# Recognition of a Pisolithus ricin B lectin domain protein by a nanobody

The target was a ricin B lectin domain-containing protein from the fungus Pisolithus, and the sequence used may represent a single domain of it. The site lay mostly on loops, with smaller contributions from strands and a helix. The binder was a nanobody of 113 residues.

Target sequence: MAITPGKYRIATALNRERSIGVDPRTNDAHKRVIVVPEDFPIQASLWRVDSTEADGVYLLSVLGADAVDTDAKVFANYGVDSQKWRIGTNSHPDGYFIRRVDNNLTWFLPETTDFTQVELKEHQIGIGKNFLFHFEPLVGDE

Starting nanobody: QVQLQESGGGLVQAGGSLRLSCAASGNIEGILSMGWYRQAPGKEREFVAAILLNVITFYADSVKGRFTISRDNAKNTVYLQMNSLKPEDTAVYYCASRDRDYWGQGTQVTVSS

Structure prediction before any mutation:
Amino acid sequence: MAITPGKYRIATALNRERSIGVDPRTNDAHKRVIVVPEDFPIQASLWRVDSTEADGVYLLSVLGADAVDTDAKVFANYGVDSQKWRIGTNSHPDGYFIRRVDNNLTWFLPETTDFTQVELKEHQIGIGKNFLFHFEPLVGDE
Amino acid sequence: QVQLQESGGGLVQAGGSLRLSCAASGNIEGILSMGWYRQAPGKEREFVAAILLNVITFYADSVKGRFTISRDNAKNTVYLQMNSLKPEDTAVYYCASRDRDYWGQGTQVTVSS
Repeated sequence: MAITPGKYRIATALNRERSIGVDPRTNDAHKRVIVVPEDFPIQASLWRVDSTEADGVYLLSVLGADAVDTDAKVFANYGVDSQKWRIGTNSHPDGYFIRRVDNNLTWFLPETTDFTQVELKEHQIGIGKNFLFHFEPLVGDE
Repeated sequence: QVQLQESGGGLVQAGGSLRLSCAASGNIEGILSMGWYRQAPGKEREFVAAILLNVITFYADSVKGRFTISRDNAKNTVYLQMNSLKPEDTAVYYCASRDRDYWGQGTQVTVSS
């Protein structure tokens, strides 16, 4: 199922009440993409999904920073580098995988504890909810 | 649509100061982040400073302690105060909002030794 470009809240399939985003209060341009505490402002988990020329391949940004990976961890980078992500489903309604376009490394959330950073791991047959995320459109986009 | 216009660039001696301005106009509602980037001749554009949610600031390591980003909400203007300037700060400075890929046209800063 293709994702319509726009603004989204991303939640982990492990617990749909837990949002993925950044801690905007840190003083670095290379912010960890994490499970956001419930008391953080909504803007900390406000994602933008932009299309590319390739079907199923998107740009992801949060609070104006592009989602990238370094050392098998996901960050939001305020630099000029951008990274494409393959986003899709395995024909199952449990959510979307988010994967590098050049290999099988896929967004993986080891647990739902506040500040847990999203990692990359090899996507295995029989995908568990640790690899899956819900994209919830935000009302009032634009 | 948003329009960003930088001003305040110029020639300054090393150790001097400049203040850059970025005036935002158009449909500016909902812009969450504003930042400054720079591009020196023969180099890639690099991050300098950002202000998030009008209050949270952060900087590239190379400018920490010397540059300050701030915002005047009444004027819809973001500033970059650049102190203790060095020749390696010479670049075209761009104002940007990465939320929807808005960029200004740039203002030249030249720091002579």

Residues are numbered sequentially along each chain, without an antibody numbering scheme. In the starting complex, the binder's CDR2 lay along the target segment from Pro24 to Lys31 and reached target Leu63 and Tyr78. CDR1 met target Gln43 and Leu63, while CDR3 faced target Lys7, Arg48, Gly64 and Asp66.

All structures and outcomes here are predictions from a structural model, plausible but untested by experiment. Each candidate was made from and compared with the reference, the best design up to that point.

## The CDR loops around target Leu63 and Tyr78

The first candidate combined Ser33 to Asn in CDR1 with Leu52 to Val and Ile56 to Gln in CDR2, and was expected to be a weaker binder than the starting design. Asn33 settled against target Gly64, and Val52 still met target Leu63 and Tyr78. Gln56, however, gave up the isoleucine's packing against target Pro24 and Arg25, and binder Leu32 lost its hold on target Leu63. These losses may have outweighed new contacts from binder Arg98 to target Gly64 and Tyr78, but no single substitution could be blamed.

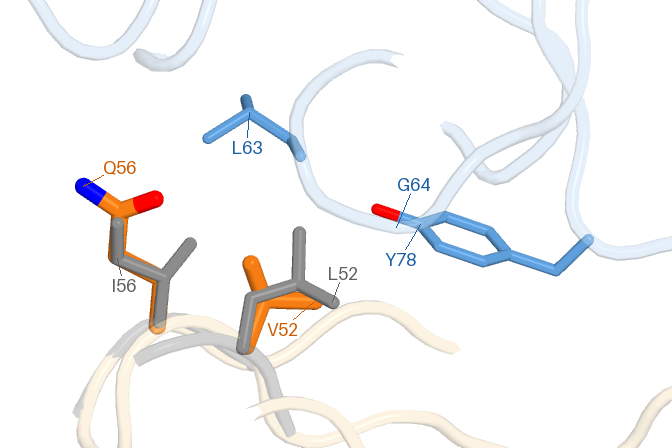
Leu52 to Val and Ile56 to Gln near target Leu63, Gly64 and Tyr78, with the old binder laid onto the new pose (old side chains gray, new ones orange, target residues blue). Dashes in these pictures mark polar contacts in a single prediction; only those that persist from model to model count as bonds in the text.

Thr57 to Ala and Phe58 to Trp in CDR2, together with Arg100 to Asn in CDR3, were computed to be highly unfavorable. Phe58 had rested against target Asn27, Asp28, Ala29, Lys31 and Tyr78, Thr57 had grazed target Asn27, and Arg100 had sat near the like charge of target Lys7. The candidate could not be placed reliably on the target. The larger indole may have fitted poorly, although its effect was not isolated.

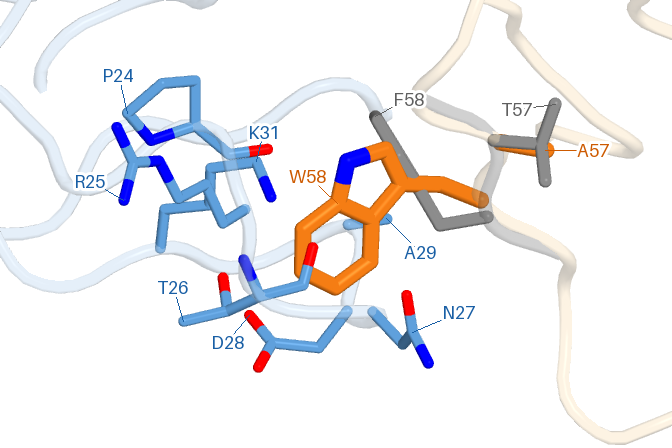
Phe58 to Trp and Thr57 to Ala, laid onto the earlier pose beside target Pro24 through Ala29 and Lys31.

Leu32 to Ile, in CDR1, was predicted to be severely damaging. The leucine had lain against target Gln43 and Leu63, and with its isomer no dependable binding arrangement emerged. Because size and hydrophobicity were preserved, shape was the likely cause: isoleucine branches next to the backbone and may have strained the loop.

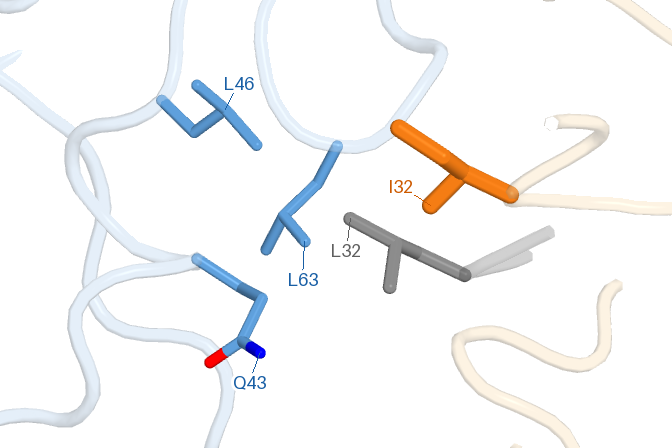
Leu32 to Ile beside target Gln43, Leu46 and Leu63.

## CDR3 beside target Arg48

The candidate carrying Asp99 to Thr was expected to be a weaker binder. The aspartate had hydrogen-bonded through its backbone to target Arg48 and had also bonded to the backbone of target Gly64. Threonine merely leaned on that arginine. Losing these bonds, or a negative charge near a positive one, could account for the result.

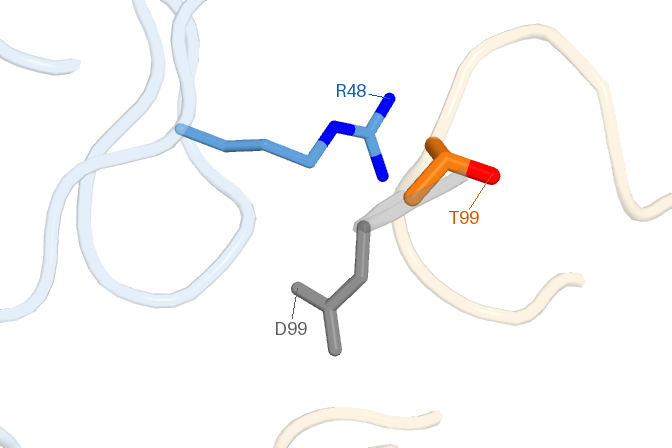
Asp99 to Thr beside target Arg48, with the old binder laid onto the new pose.

## The CDR2 face

Ile56 to Val was predicted to be tolerated, with no clear change, and the starting design remained the reference. Valine preserved the packing against target Pro24 and Arg25, although binder Leu52 lost its contact with target Tyr78. The extra carbon of isoleucine appeared to add little.

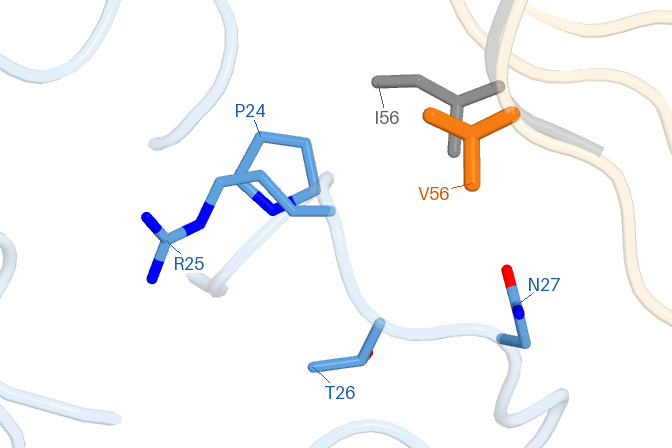
Ile56 to Val beside target Pro24, Arg25, Thr26 and Asn27.

Leu52 to Ile was computed to be favorable, and this candidate became the reference. Both isomers lay against target Leu63 and Tyr78, so the contacts alone did not explain the gain. An aliphatic chain and an aromatic ring offer a nonpolar surface, which the branching of isoleucine may have matched more closely.

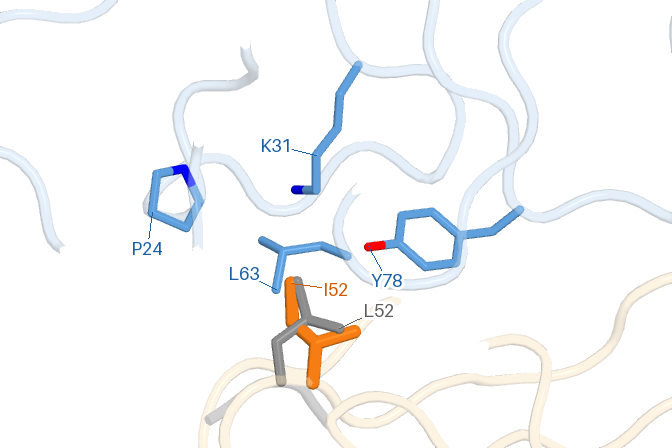
Leu52 to Ile among target Pro24, Lys31, Leu63 and Tyr78.

With Thr57 to Leu, the nanobody was expected to be a much weaker binder. Threonine had only brushed target Asn27, yet its replacement left no trustworthy model of the complex. So light a contact could hardly explain the loss, which suggested a role in the shape of CDR2 itself.

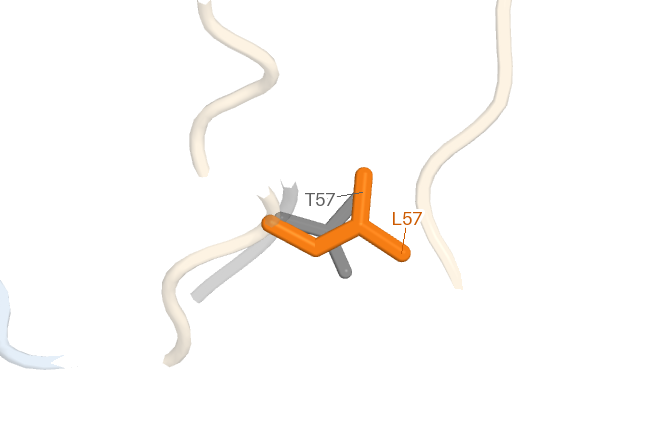
Thr57 to Leu laid onto the earlier pose, with no target residue close enough to be drawn.

A candidate joining Leu53 to Phe and Phe58 to Leu in CDR2 with Asp99 to Arg in CDR3 was computed to be strongly unfavorable. In the reference, Leu53 had fitted against target Pro24, Gln43 and Leu63, Phe58 had spanned the target's Asn27 loop and Tyr78, and Asp99 had bonded to the backbone of target Gly64. The new binding geometry was too uncertain to interpret. Added bulk, a lost ring and a positive charge near target Arg48 were all possible causes.

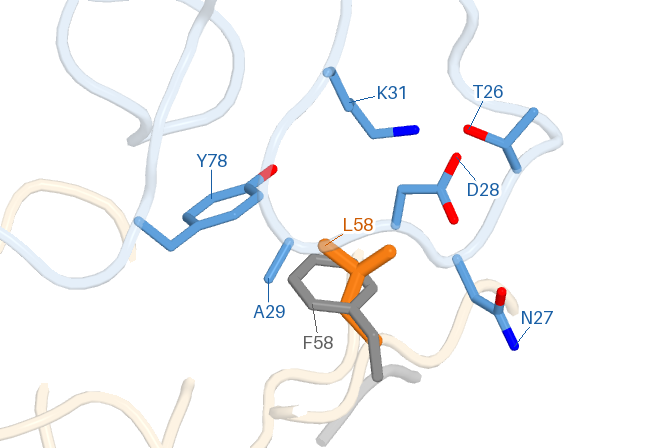
Phe58 to Leu beside target Thr26 through Ala29, Lys31 and Tyr78.

## CDR1 at target Gln43 and CDR2 at target Asn27

Leu32 to Asn was predicted to be advantageous and was carried forward alongside Ile52. Where leucine had pressed against target Gln43 and Leu63, asparagine only skimmed them, so the gain had no evident source in the contacts. Like leucine and unlike isoleucine, asparagine is unbranched at its first side-chain carbon. The position may therefore have depended more on loop geometry than on hydrophobic burial.

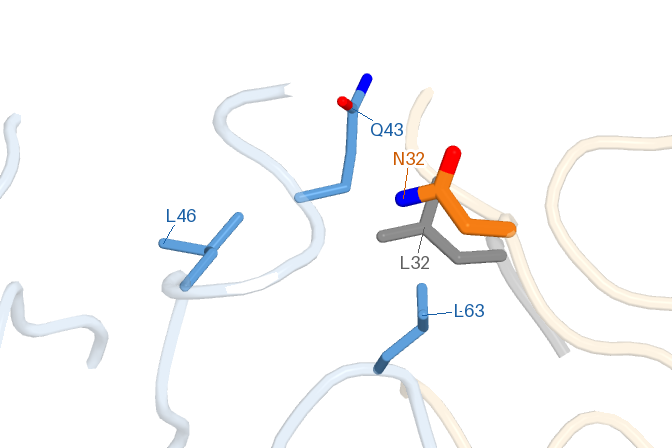
Leu32 to Asn beside target Gln43, Leu46 and Leu63.

Thr57 to Leu, tried on this new reference, was again computed to be highly unfavorable. This time the complex could be modelled, and leucine made the same glancing contact with target Asn27 as threonine. The penalty thus held in both backgrounds without a visible cause at the interface.

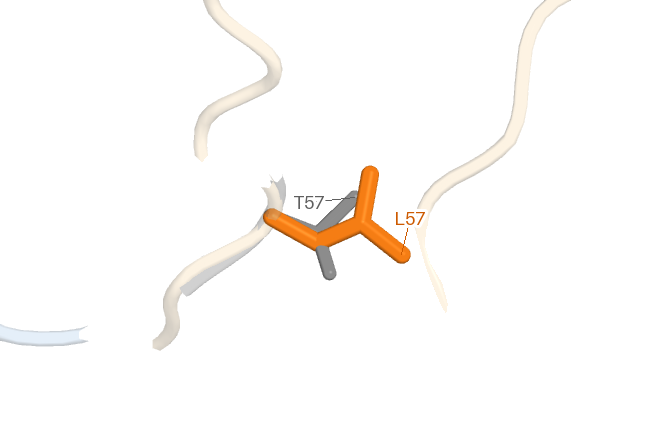
Thr57 to Leu, with no target residue near enough to appear.

Phe58 to His was predicted to be very damaging. Histidine retained the ring's packing partners and added hydrogen bonds to target Lys31 and the backbone of target Asn27, while binder Ile52 lost a contact with target Pro24. A polar ring must shed water to enter an interface, and the new bonds may not have repaid that cost beside target Ala29 and Tyr78.

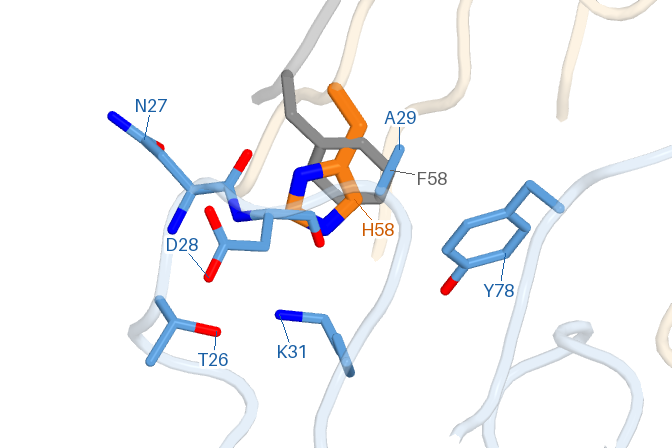
Phe58 to His beside target Thr26 through Ala29, Lys31 and Tyr78.

## Around target Gly64

Ser33 to Arg gave a candidate expected to be a far weaker binder. The serine had sat at the fringe of target Leu63, Gly64 and Tyr78, and with arginine the model found no convincing placement. There was probably too little room for a long, charged side chain.

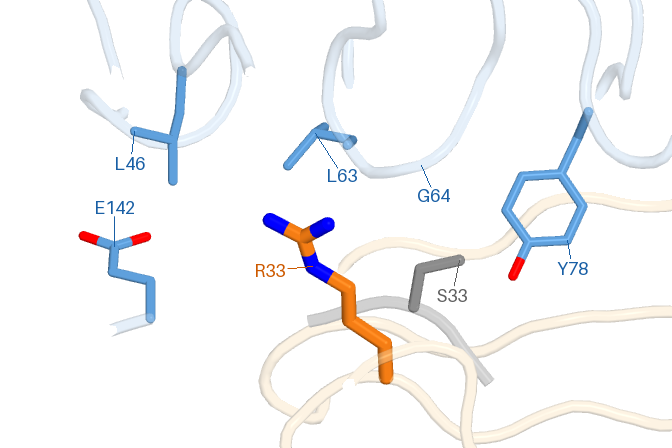
Ser33 to Arg among target Leu46, Leu63, Gly64, Tyr78 and Glu142.

Asp99 to Glu was computed to be roughly neutral and was not adopted. Both residues hydrogen-bonded through their backbone to target Arg48. Set beside the threonine result, this suggested that side-chain length mattered less than keeping that bond or the negative charge.

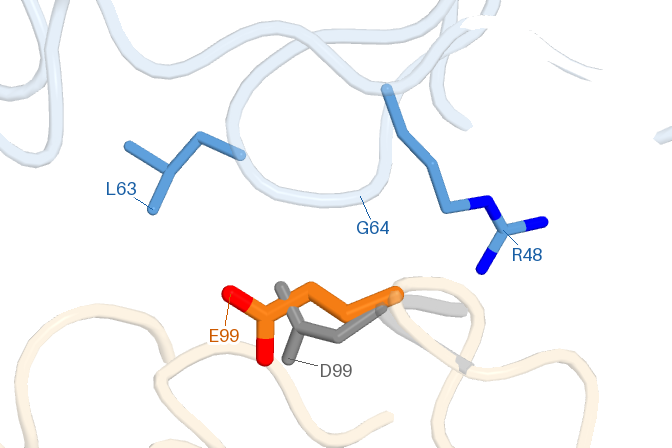
Asp99 to Glu near target Arg48, Leu63 and Gly64.

## The target's Pro24 loop and Lys7

Ile56 to Thr, Phe58 to Val and Arg100 to Asp were together predicted to be advantageous, and all three entered the reference. Thr56 replaced packing against target Pro24 with a hydrogen bond to its backbone. Val58 kept target Asn27, Ala29 and Tyr78 as partners but no longer packed against target Asp28 or Lys31. Arg100 had made only faint contact with target Arg48, Asp141 and Glu142, whereas Asp100 formed a salt bridge with target Lys7.

Elsewhere, the backbone of binder Thr57 gained a hydrogen bond to target Asn27, and binder Arg98 gained one to the backbone of target Gly64. Binder Tyr37 and Arg98 lost their bonds to the backbone of target Tyr78, and binder Phe47 left target Ala29. Better charge pairing and a closer fit to the loop were both plausible, but the credit belonged to the combination.

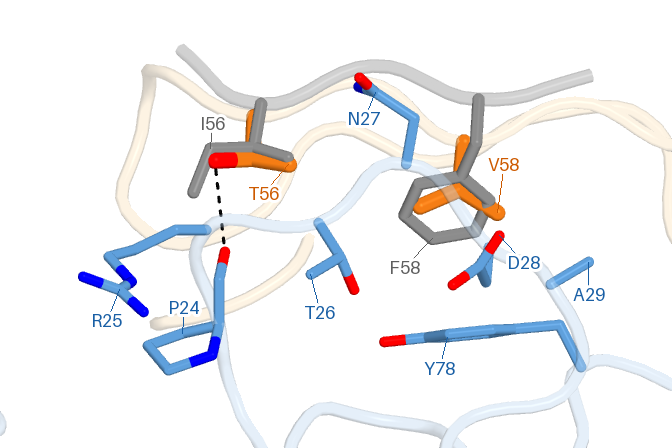
Phe58 to Val and Ile56 to Thr beside target Pro24 through Ala29 and Tyr78.

## Along CDR1 and CDR2

Glu29 to Ser, in CDR1, was predicted to make little difference, and glutamate stayed. Neither side chain had a persistent contact with the target, consistent with a position outside the binding surface.

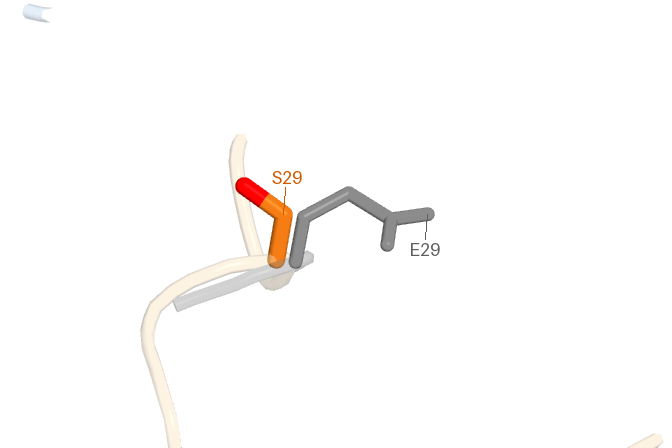
Glu29 to Ser, with no target residue within drawing range.

Ser33 to Ala was computed to be unfavorable. Both residues made only marginal contact with target Leu63 and Gly64, but binder Val58 lost its packing against target Tyr78, and binder Arg98 lost its bond to the backbone of target Gly64. The serine hydroxyl may have helped to position the surrounding loops.

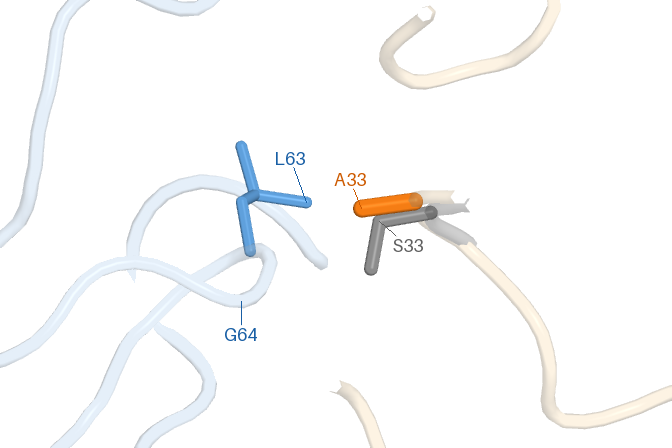
Ser33 to Ala beside target Leu63 and Gly64.

Ile52 to Asp was expected to yield a much weaker binder. Aspartate hydrogen-bonded to target Tyr78 but surrendered the packing against that ring and target Leu63. The bond was probably poor compensation for placing a charge against a nonpolar patch.

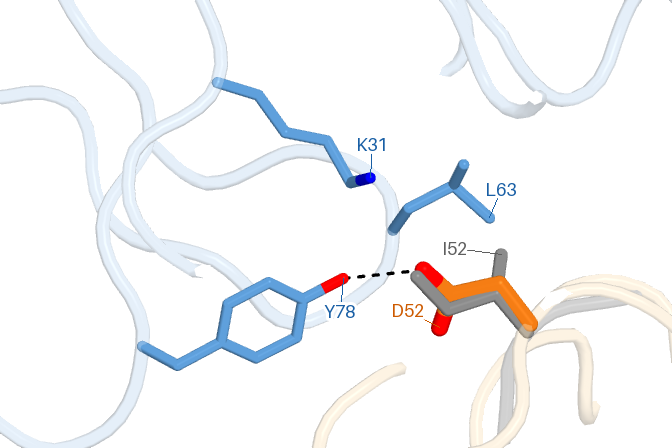
Ile52 to Asp near target Lys31, Leu63 and Tyr78.

Thr57 to Ser was predicted to be tolerated without clear benefit, so threonine remained. The backbone hydrogen bond to target Asn27 survived. Given the contrast with leucine, a small side chain, perhaps aided by its hydroxyl, appeared to suit this position.

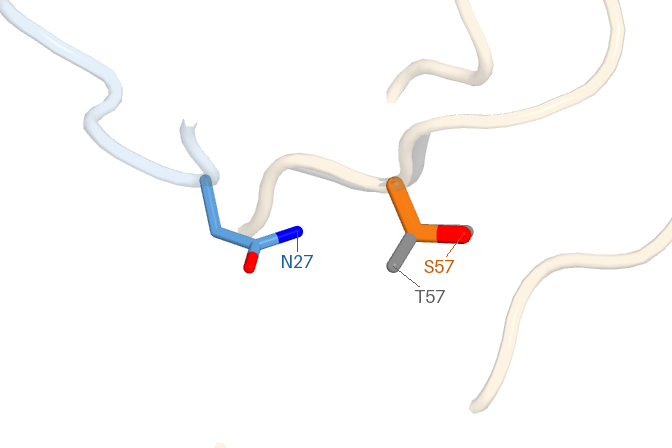
Thr57 to Ser beside target Asn27.

## The interface as a whole

The best design overall carried Leu32 to Asn, Leu52 to Ile, Ile56 to Thr, Phe58 to Val and Arg100 to Asp. It was expected to be a far stronger binder than the starting nanobody, and its interface was modelled with confidence.

Final nanobody: QVQLQESGGGLVQAGGSLRLSCAASGNIEGINSMGWYRQAPGKEREFVAAIILNVTTVYADSVKGRFTISRDNAKNTVYLQMNSLKPEDTAVYYCASRDDDYWGQGTQVTVSS

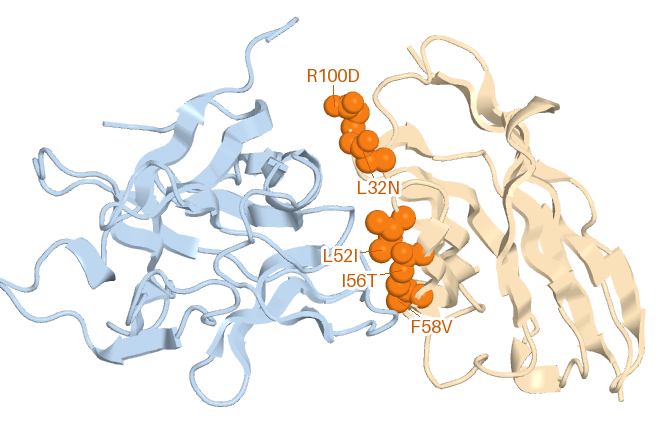
The whole final complex, with the target pale blue, the binder pale orange and the side chains that differ from the start as orange spheres.

The predictions favored a nonpolar center over target Leu63 and Tyr78. Binder Ile52 covered both, with Phe47, Ala50 and Val58 also meeting the tyrosine. Binder Leu53 extended this surface to target Pro24, Pro41 and Gln43, and in the final model binder Asn32 also rested against that glutamine.

Around the center they favored matched polar groups: small hydroxyl-bearing residues at binder positions 56 and 57 along the target's Pro24 loop, serine at 33, and an acidic residue at 99. Binder Arg98, never varied, paired with target Asp66 and bonded to target Arg48 and Gly64, while binder Asp100 paired with target Lys7. The benefit of Thr56, Val58 and Asp100 was supported only as a set.

In the binder, the predictions disfavored isoleucine at 32, arginine or alanine at 33, aspartate at 52, leucine at 57, histidine at 58 and threonine at 99. Beside target Tyr78, they preferred a well-fitting nonpolar side chain to a polar one, even when the polar one added a hydrogen bond.